Client: What surface of the target does the binder cover? The target is PipB2, an effector protein from Salmonella enterica, though the sequence may be only one domain of it. The binder is a minibinder of 87 residues.
Target sequence: MLFMADCEGANFKGANLSGTSLGDSNFKNACLEDSIMCGATLDHANVSGATLIRADMSGATLQGATIMAADMEGAILTRANLQKASFISTNLGEADLSEANFKKYQF
Starting binder sequence: SNLSPLEQLERRRDSLFYRHQGSLGLADTLQEQIDERKAKVGDDDVEELAIIKAAEEQLAAVLRGAEDLKRRFIPANAEVMAARAAQ

Consultant: It covers a patch near the end of the target chain. Phe87 and Ile88 lie in a strand, while loops supply Ala85, Ser89, Thr90, Leu92, Gly93, Glu94, Ala95, Asp96, Leu97, Ser98, Glu99, Phe102 and Lys103. The patch is therefore mixed: greasy side chains, several acids and a lysine. The structures and binding outcomes discussed here are all computed by a structure prediction model, not measured, and whether any design really binds is unknown. The starting binder has no placement on the target that the model trusts, so its contacts can't be read. It serves as the first running best.

Client: The first round makes two replacements together: arginine 37 to serine on helix 1, and alanine 55 to serine on helix 2. Is this variant predicted to bind the target less well than the running best?

Consultant: Yes, weaker binding is predicted, and the starting binder stays the running best. Neither version is placed reliably, so no contact accounts for the drop. Serine is small and polar at both positions, and at 37 it also removes a positive charge. A pair like this can't show which change matters.

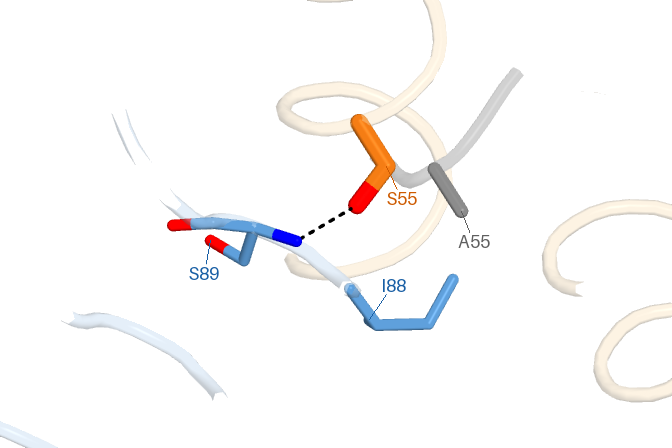
Alanine 55 to serine on the binder, with the old side chain in gray, the new one in orange and the target's Ile88 and Ser89 in blue. Each close-up shows one of several predicted models, with close polar atoms joined by dashes; only those that persist from model to model count as bonds in the text.

Client: Now arginine 37 to alanine, alone. If you can, please tell me: does the binder become less sticky toward the target in the prediction?

Consultant: Yes, less sticky, according to the model, so the replacement is not carried forward. With only one position altered, the predicted loss belongs to residue 37. Alanine is short and neutral where arginine is long and positively charged, but with no trusted placement before or after, the contacts don't say why that matters.

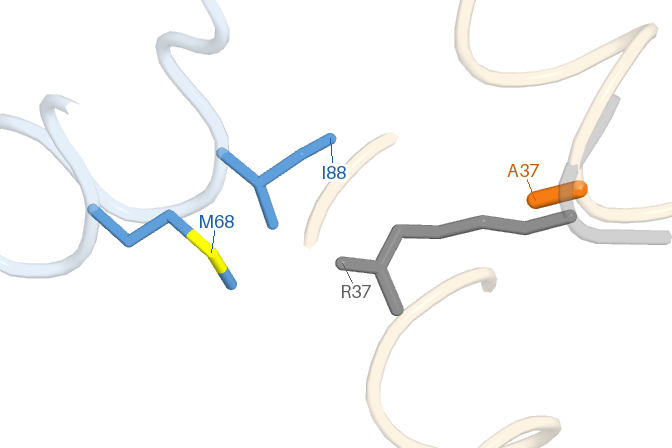
Arginine 37 to alanine on the binder, shown with the target's Met68 and Ile88.

Client: The next round has three replacements on helix 1: tyrosine 18 to isoleucine, arginine 19 to aspartate, and arginine 37 to phenylalanine. Tell me if the set compromises predicted binding.

Consultant: Yes, predicted binding is compromised, and the running best is unchanged. The binder still has no dependable position, so contacts offer no explanation. One plausible factor is the aspartate: it puts a negative charge on a binder facing a patch that holds Glu94, Asp96 and Glu99. That is an inference, and the three changes can't be separated.

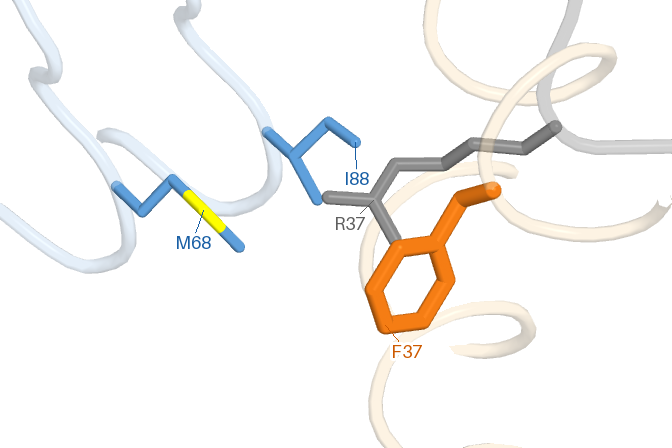
Arginine 37 to phenylalanine on the binder, shown with the target's Met68 and Ile88.

Client: On helix 2, isoleucine 51 becomes asparagine. Is the predicted binding weaker than the running best gives?

Consultant: Yes, weaker binding is predicted, and isoleucine 51 stays. The replacement trades a greasy side chain for a polar one of similar size. Losing that greasy character is a reasonable suspect, but no reliable contact exists on either side of the change to confirm it.

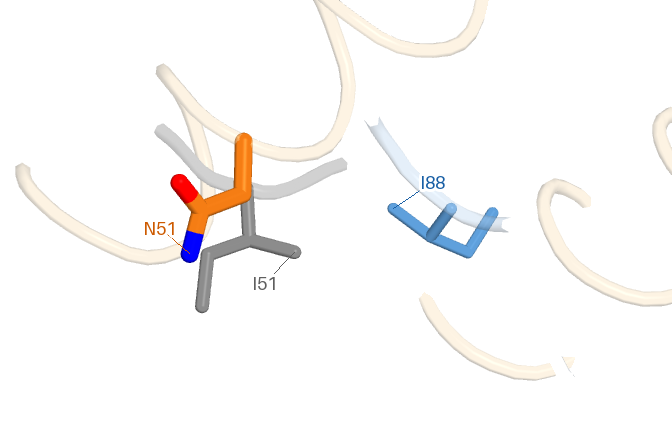
Isoleucine 51 to asparagine on the binder, shown with the target's Ile88.

Client: Take arginine 19 to glycine, a single replacement on helix 1. Is the binder predicted to be less sticky with it?

Consultant: Yes, less sticky in the model's estimate, so arginine 19 is retained. Glycine has no side chain, and the positive charge goes with it. Since the target patch is rich in acids, that charge is probably useful here, although neither version's placement is firm enough to show a partner for it.

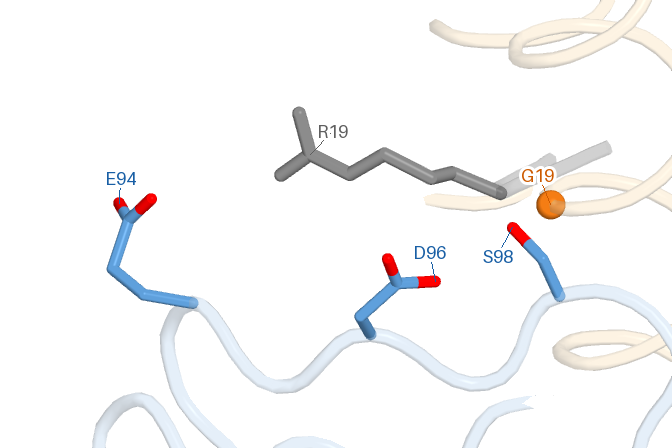
Arginine 19 to glycine on the binder, shown with the target's Glu94, Asp96 and Ser98.

Client: The same position comes up again, as arginine 19 to leucine, joined by glycine 22 to alanine one turn along helix 1. Tell me if this pair compromises predicted binding.

Consultant: Yes, binding is predicted to be compromised, and neither replacement is kept. Leucine restores some bulk at position 19 but not the charge, which fits the idea that the charge is what counts. The added methyl group at 22 could also contribute, and again no trusted contacts settle the matter.

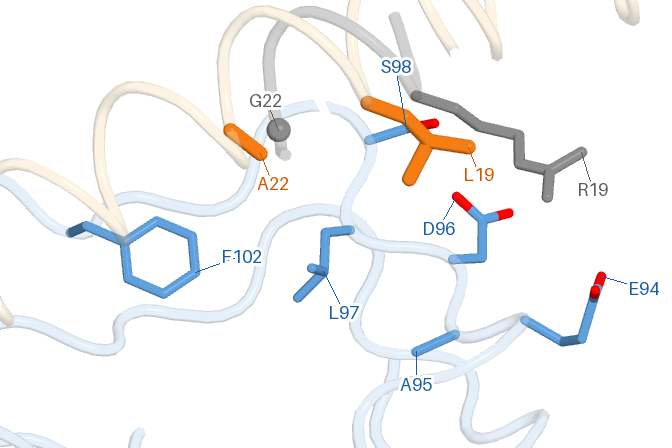
Arginine 19 to leucine and glycine 22 to alanine on the binder, shown with the target's Glu94, Ala95, Asp96, Leu97, Ser98 and Phe102.

Client: This round combines glutamine 33 to leucine and arginine 37 to tyrosine on helix 1 with glutamine 58 to serine on helix 2. Is the variant predicted to bind less well than the running best?

Consultant: Yes, the model predicts weaker binding, and the running best stands. All three replacements remove a polar or charged group that can reach some distance, putting a greasy, an aromatic and a short side chain in its place. Which loss matters is open, because the model gives no contacts it is sure of.

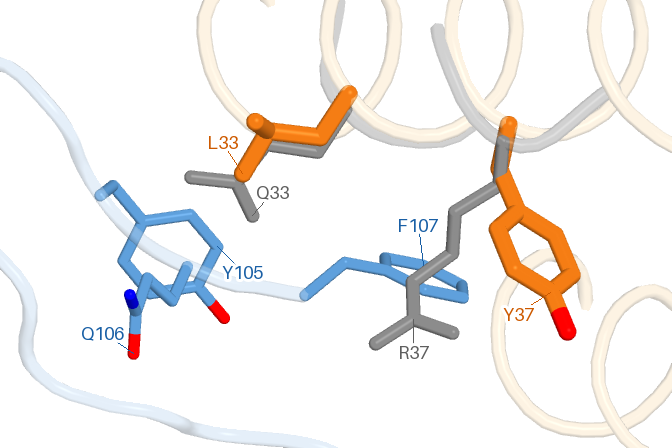
Glutamine 33 to leucine and arginine 37 to tyrosine, with the old binder laid onto the new pose and the target's Tyr105, Gln106 and Phe107 drawn.

Client: Glutamine 58 now goes to glutamate by itself. Does that make the modelled binder less sticky?

Consultant: Yes, the modelled binder is less sticky, and glutamine 58 remains. The two side chains are nearly the same size, but glutamate carries a negative charge in place of a neutral amide. Loss of the amide, which serine lacks too, may be the cause. No firm contact is available to test that.

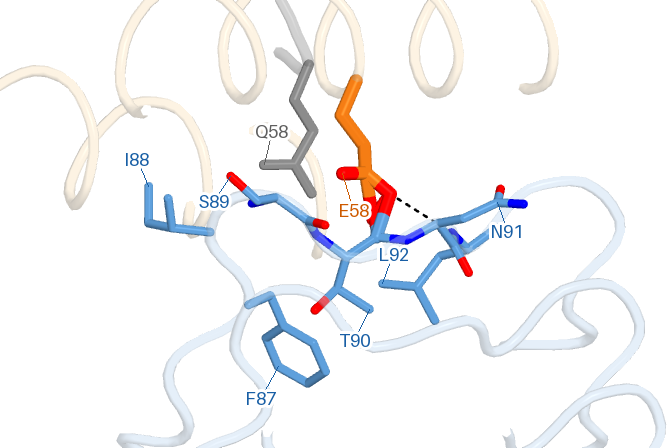
Glutamine 58 to glutamate on the binder, shown with the target's Phe87, Ile88, Ser89, Thr90, Asn91 and Leu92.

Client: Tell me if leucine 26 to tryptophan, on helix 1, compromises predicted binding.

Consultant: Yes, compromised binding is the prediction, and leucine 26 is kept. Both side chains are greasy, so the main difference is size: tryptophan is much larger and may not fit. That remains a guess while neither version sits on the target with any certainty.

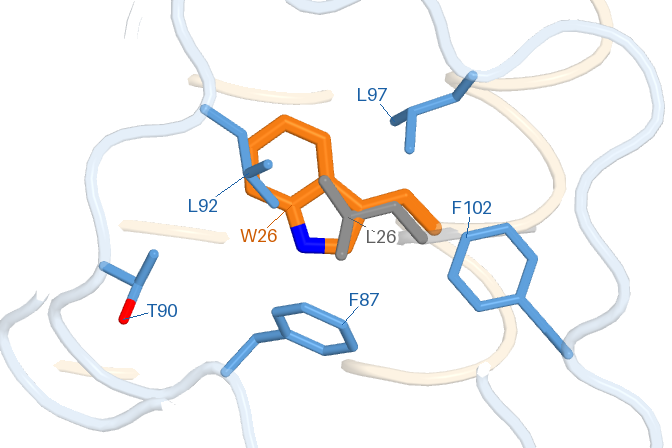
Leucine 26 to tryptophan on the binder, shown with the target's Phe87, Thr90, Leu92, Leu97 and Phe102.

Client: Two replacements come together here, serine 23 to methionine on helix 1 and leucine 69 to tyrosine on helix 2. Is the predicted binding weaker than that of the running best?

Consultant: No; better binding is predicted, and both replacements go into a new running best. Unlike its predecessor, this binder has a placement the model trusts. Methionine 23 lies lightly against Leu97, and tyrosine 69 makes slight contact with Glu94 and Ala95. A greasy side chain near Leu97 makes sense, but the pair shares the credit.

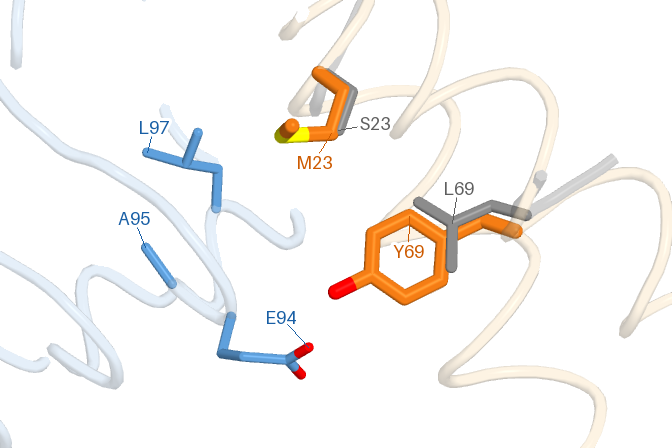
Serine 23 to methionine and leucine 69 to tyrosine on the binder, shown with the target's Glu94, Ala95 and Leu97.

Client: Tyrosine 18 to arginine is next, alone on helix 1. Is the binder predicted to become less sticky?

Consultant: No, it is predicted to become far stickier, and arginine 18 joins the running best. Tyrosine 18 rests against Ser98 and Glu99; arginine keeps only Ser98. Elsewhere, methionine 23 settles more firmly on Leu97 and glutamine 58 on Phe87, while leucine 26 loses Leu92, alanine 55 loses Ile88, and glutamine 58 loses a hydrogen bond to the backbone of Phe87. Aspartate 68 also ends up near Glu94, an unfavorable pairing of like charges. The contacts alone don't explain so large a gain; a positive charge facing an acidic stretch probably helps, though no salt bridge appears.

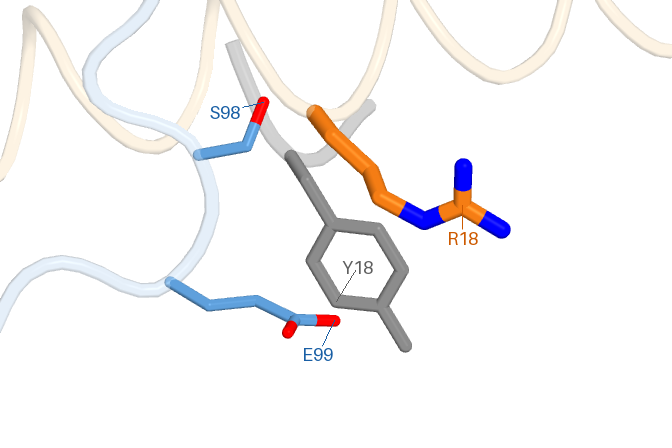
Tyrosine 18 to arginine on the binder, shown with the target's Ser98 and Glu99.

Client: Three replacements this time: glycine 25 to isoleucine on helix 1, plus isoleucine 51 to glycine and arginine 72 to leucine on helix 2. Tell me if they compromise predicted binding.

Consultant: Yes, binding is predicted to be badly compromised, and none of the three is kept. In the running best, glycine 25 sits close to Phe102, isoleucine 51 grazes Ile88, and arginine 72 forms a salt bridge with Glu94. The variant has no trusted placement, so all of these are lost. Leucine can't replace the charge pairing, which is a likely part of the damage, but the round doesn't isolate it.

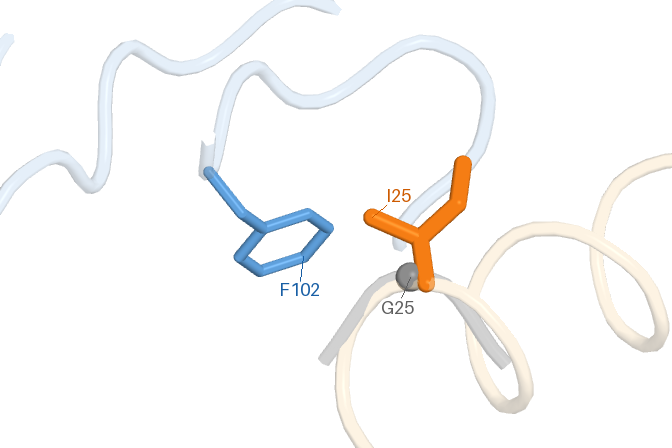
Glycine 25 to isoleucine, with the variant laid onto the earlier design's pose and the target's Phe102 drawn.

Client: Is tyrosine 69 to asparagine, on helix 2, predicted to bind less well than the running best?

Consultant: Yes, much weaker binding is predicted, and tyrosine 69 stays. Its side chain hydrogen-bonds to the backbone of Glu94 and Ala95 and also lies against Glu94. With asparagine the model no longer finds a dependable placement. Asparagine is polar too, so its shorter reach and missing aromatic ring are the likelier reasons.

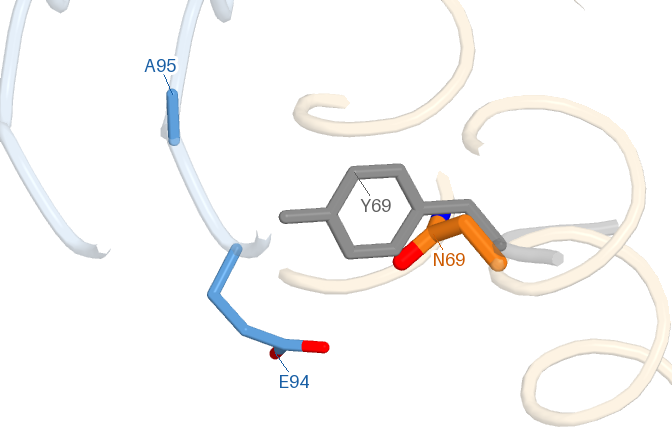
Tyrosine 69 to asparagine, with the variant laid onto the earlier design's pose and the target's Glu94 and Ala95 drawn.

Client: Leucine 26 to tryptophan returns, now on the current running best. Is the binder predicted to be less sticky with it?

Consultant: Yes, far less sticky by prediction, so leucine 26 is retained again. Here its contacts are visible: it nestles among Phe87, Leu97 and Phe102. The tryptophan version loses any reliable placement. Tryptophan is greasy as well, so excess size is the probable fault, in line with the earlier round.

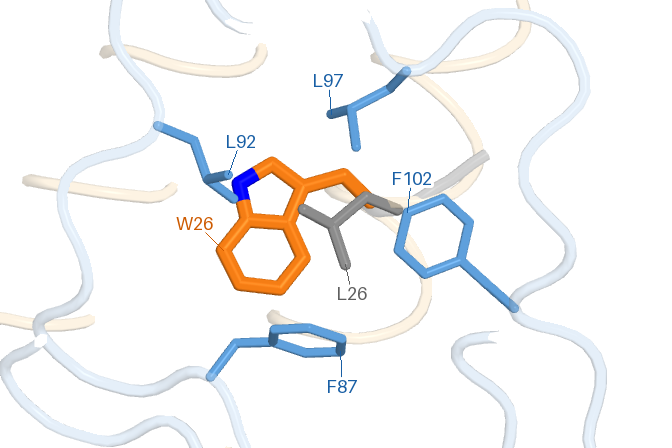
Leucine 26 to tryptophan on the binder, shown with the target's Phe87, Leu92, Leu97 and Phe102.

Client: Alanine 55 on helix 2 becomes leucine. Tell me if that compromises predicted binding.

Consultant: It doesn't; the model predicts stronger binding, and leucine 55 enters the running best. Alanine 55 has no lasting contact with the target, whereas leucine rests against Ile88, and glutamine 58 now touches Ile88 too. The larger greasy side chain probably gains by covering a greasy neighbor.

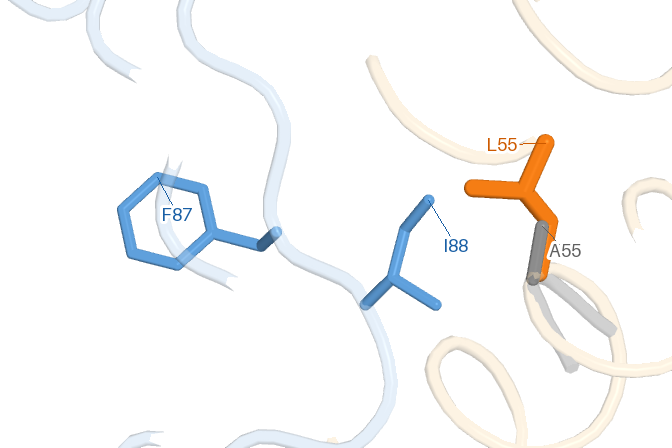
Alanine 55 to leucine on the binder, shown with the target's Phe87 and Ile88.

Client: On helix 1, leucine 30 goes to lysine. Is the predicted binding weaker than that of the running best?

Consultant: Yes, much weaker binding is predicted, and the replacement is dropped. Leucine 30 makes only a glancing contact with Phe87, yet with lysine the trusted placement disappears. A charged side chain is probably a poor neighbor for that greasy ring, though so light a contact doesn't fully explain so large a loss.

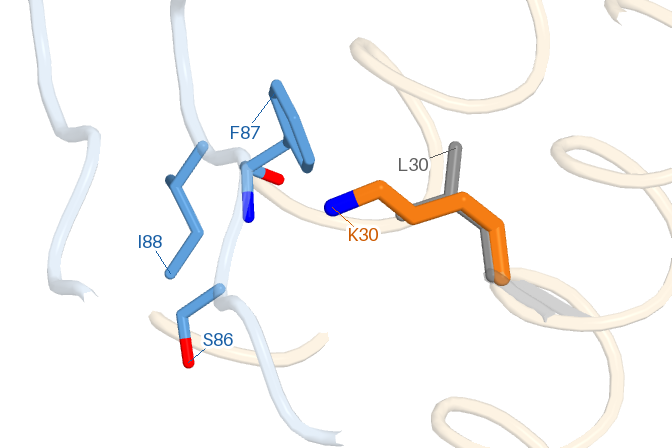
Leucine 30 to lysine, with the variant laid onto the earlier design's pose and the target's Ser86, Phe87 and Ile88 drawn.

Client: This round joins glycine 22 to glutamate and glycine 25 to glutamine on helix 1 with leucine 55 to alanine on helix 2. Is the binder predicted to be less sticky?

Consultant: Yes, far less sticky in the prediction, and all three are left out. Glycine 22 lies close to Leu97 and Phe102, glycine 25 close to Phe102, and leucine 55 against Ile88; the variant keeps no reliable contact. Undoing leucine 55 alone would merely restore the previous running best, so the larger side chains at 22 and 25 probably share the blame.

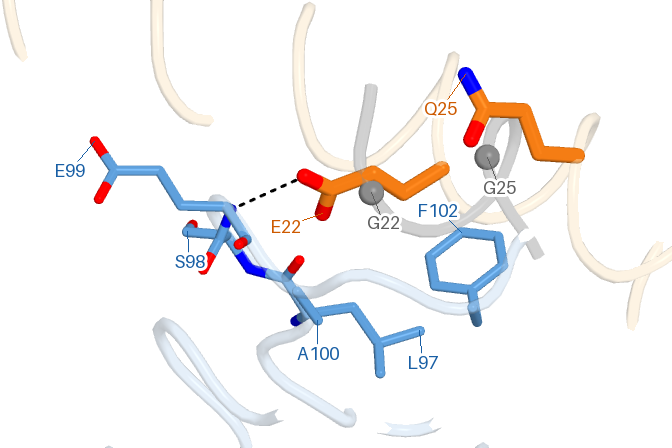
Glycine 22 to glutamate and glycine 25 to glutamine on the binder, shown with the target's Leu97, Ser98, Glu99, Ala100 and Phe102.

Client: Helix 2 receives three replacements: glycine 65 to isoleucine, aspartate 68 to asparagine, and proline 75 to arginine. Tell me if they compromise predicted binding.

Consultant: No, predicted binding is strengthened, and all three are carried forward. Glycine 65 makes no steady contact, while isoleucine rests on Leu92. Aspartate 68 sits near the like-charged Glu94; asparagine removes that clash and touches nothing steadily. Residue 75 has no steady contact before or after. Methionine 23 also gains Ala95. Greasy cover and relief of repulsion are both plausible reasons, but the round doesn't separate them.

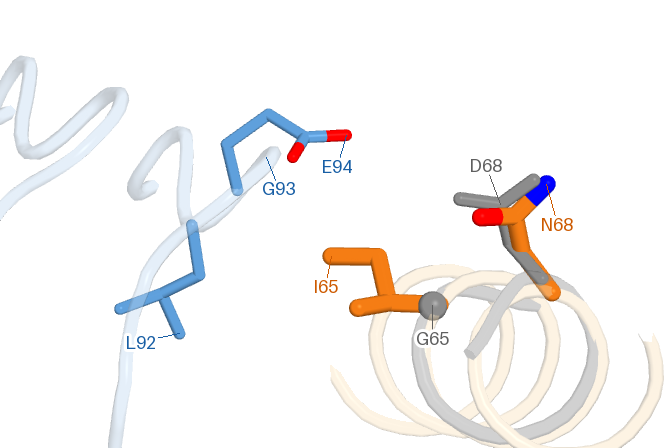
Glycine 65 to isoleucine and aspartate 68 to asparagine on the binder, shown with the target's Leu92, Gly93 and Glu94.

Client: Consider glycine 25 to serine on helix 1 with arginine 64 to lysine on helix 2. Is this variant predicted to bind less well than the running best?

Consultant: No, comparable binding is predicted, and the running best is left as it is. Serine 25 makes a fuller contact with Phe102 than glycine does, while residue 64 has no steady contact in either form. Glutamate 36 gains a salt bridge with Lys104 as glutamate 32 loses one with Lys103. That exchange may be why little changes overall.

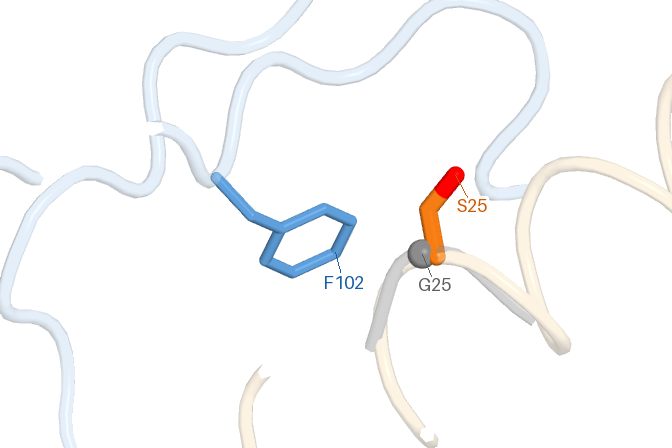
Glycine 25 to serine on the binder, shown with the target's Phe102.

Client: Which design stands best at the end?

Consultant: The one carrying arginine 18, methionine 23, leucine 55, isoleucine 65, asparagine 68, tyrosine 69 and arginine 75. It is predicted to bind far better than the starting binder, with an interface the model trusts.
Best binder sequence: SNLSPLEQLERRRDSLFRRHQGMLGLADTLQEQIDERKAKVGDDDVEELAIIKALEEQLAAVLRIAENYKRRFIRANAEVMAARAAQ

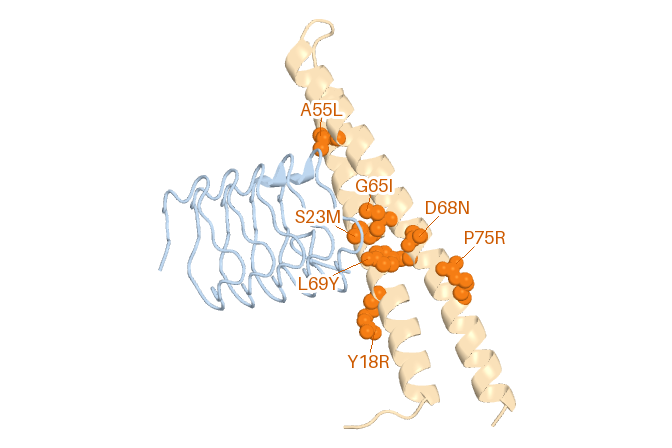
The whole complex, with the target in pale blue, the binder in pale orange and the side chains that differ from the start as orange spheres.

Client: What, then, does this target want from a binder?

Consultant: The predictions favor greasy side chains of the right size over the greasy patch. Leucine 26 serves Phe87, Leu97 and Phe102, and tryptophan is predicted to do worse there twice. Leucine 55 covers Ile88, methionine 23 meets Ala95 and Leu97, and isoleucine 65 meets Leu92, though the last two arrive alongside other changes. The predictions also disfavor lysine at leucine 30 and asparagine at isoleucine 51.

Around the acids, they favor positive charge. Arginine 19 pairs with Asp96, and every replacement tried there is predicted to weaken binding, glycine even on its own. Arginine 72 pairs with Glu94, although its only replacement is tested in company. Arginine 18 is a large predicted gain. Negative charge near Glu94 is best avoided. At the other end, glutamate 32 suits Lys103.

Some positions need side chains that reach the target's backbone: tyrosine 69 at Glu94 and Ala95, glutamine 58 at Ser89 and Thr90, and glutamine 33 at Ala85. Asparagine at 69 and glutamate at 58 are both predicted to hurt; leucine at 33 is tried only in a group.

Positions 22 and 25, close to Phe102, seem to prefer small residues. Serine at 25 is tolerated in the predictions, while larger ones appear only in losing combinations. Arginine 37 is worth keeping, since even alanine alone is predicted to hurt, but it has no contact in the best design that explains why.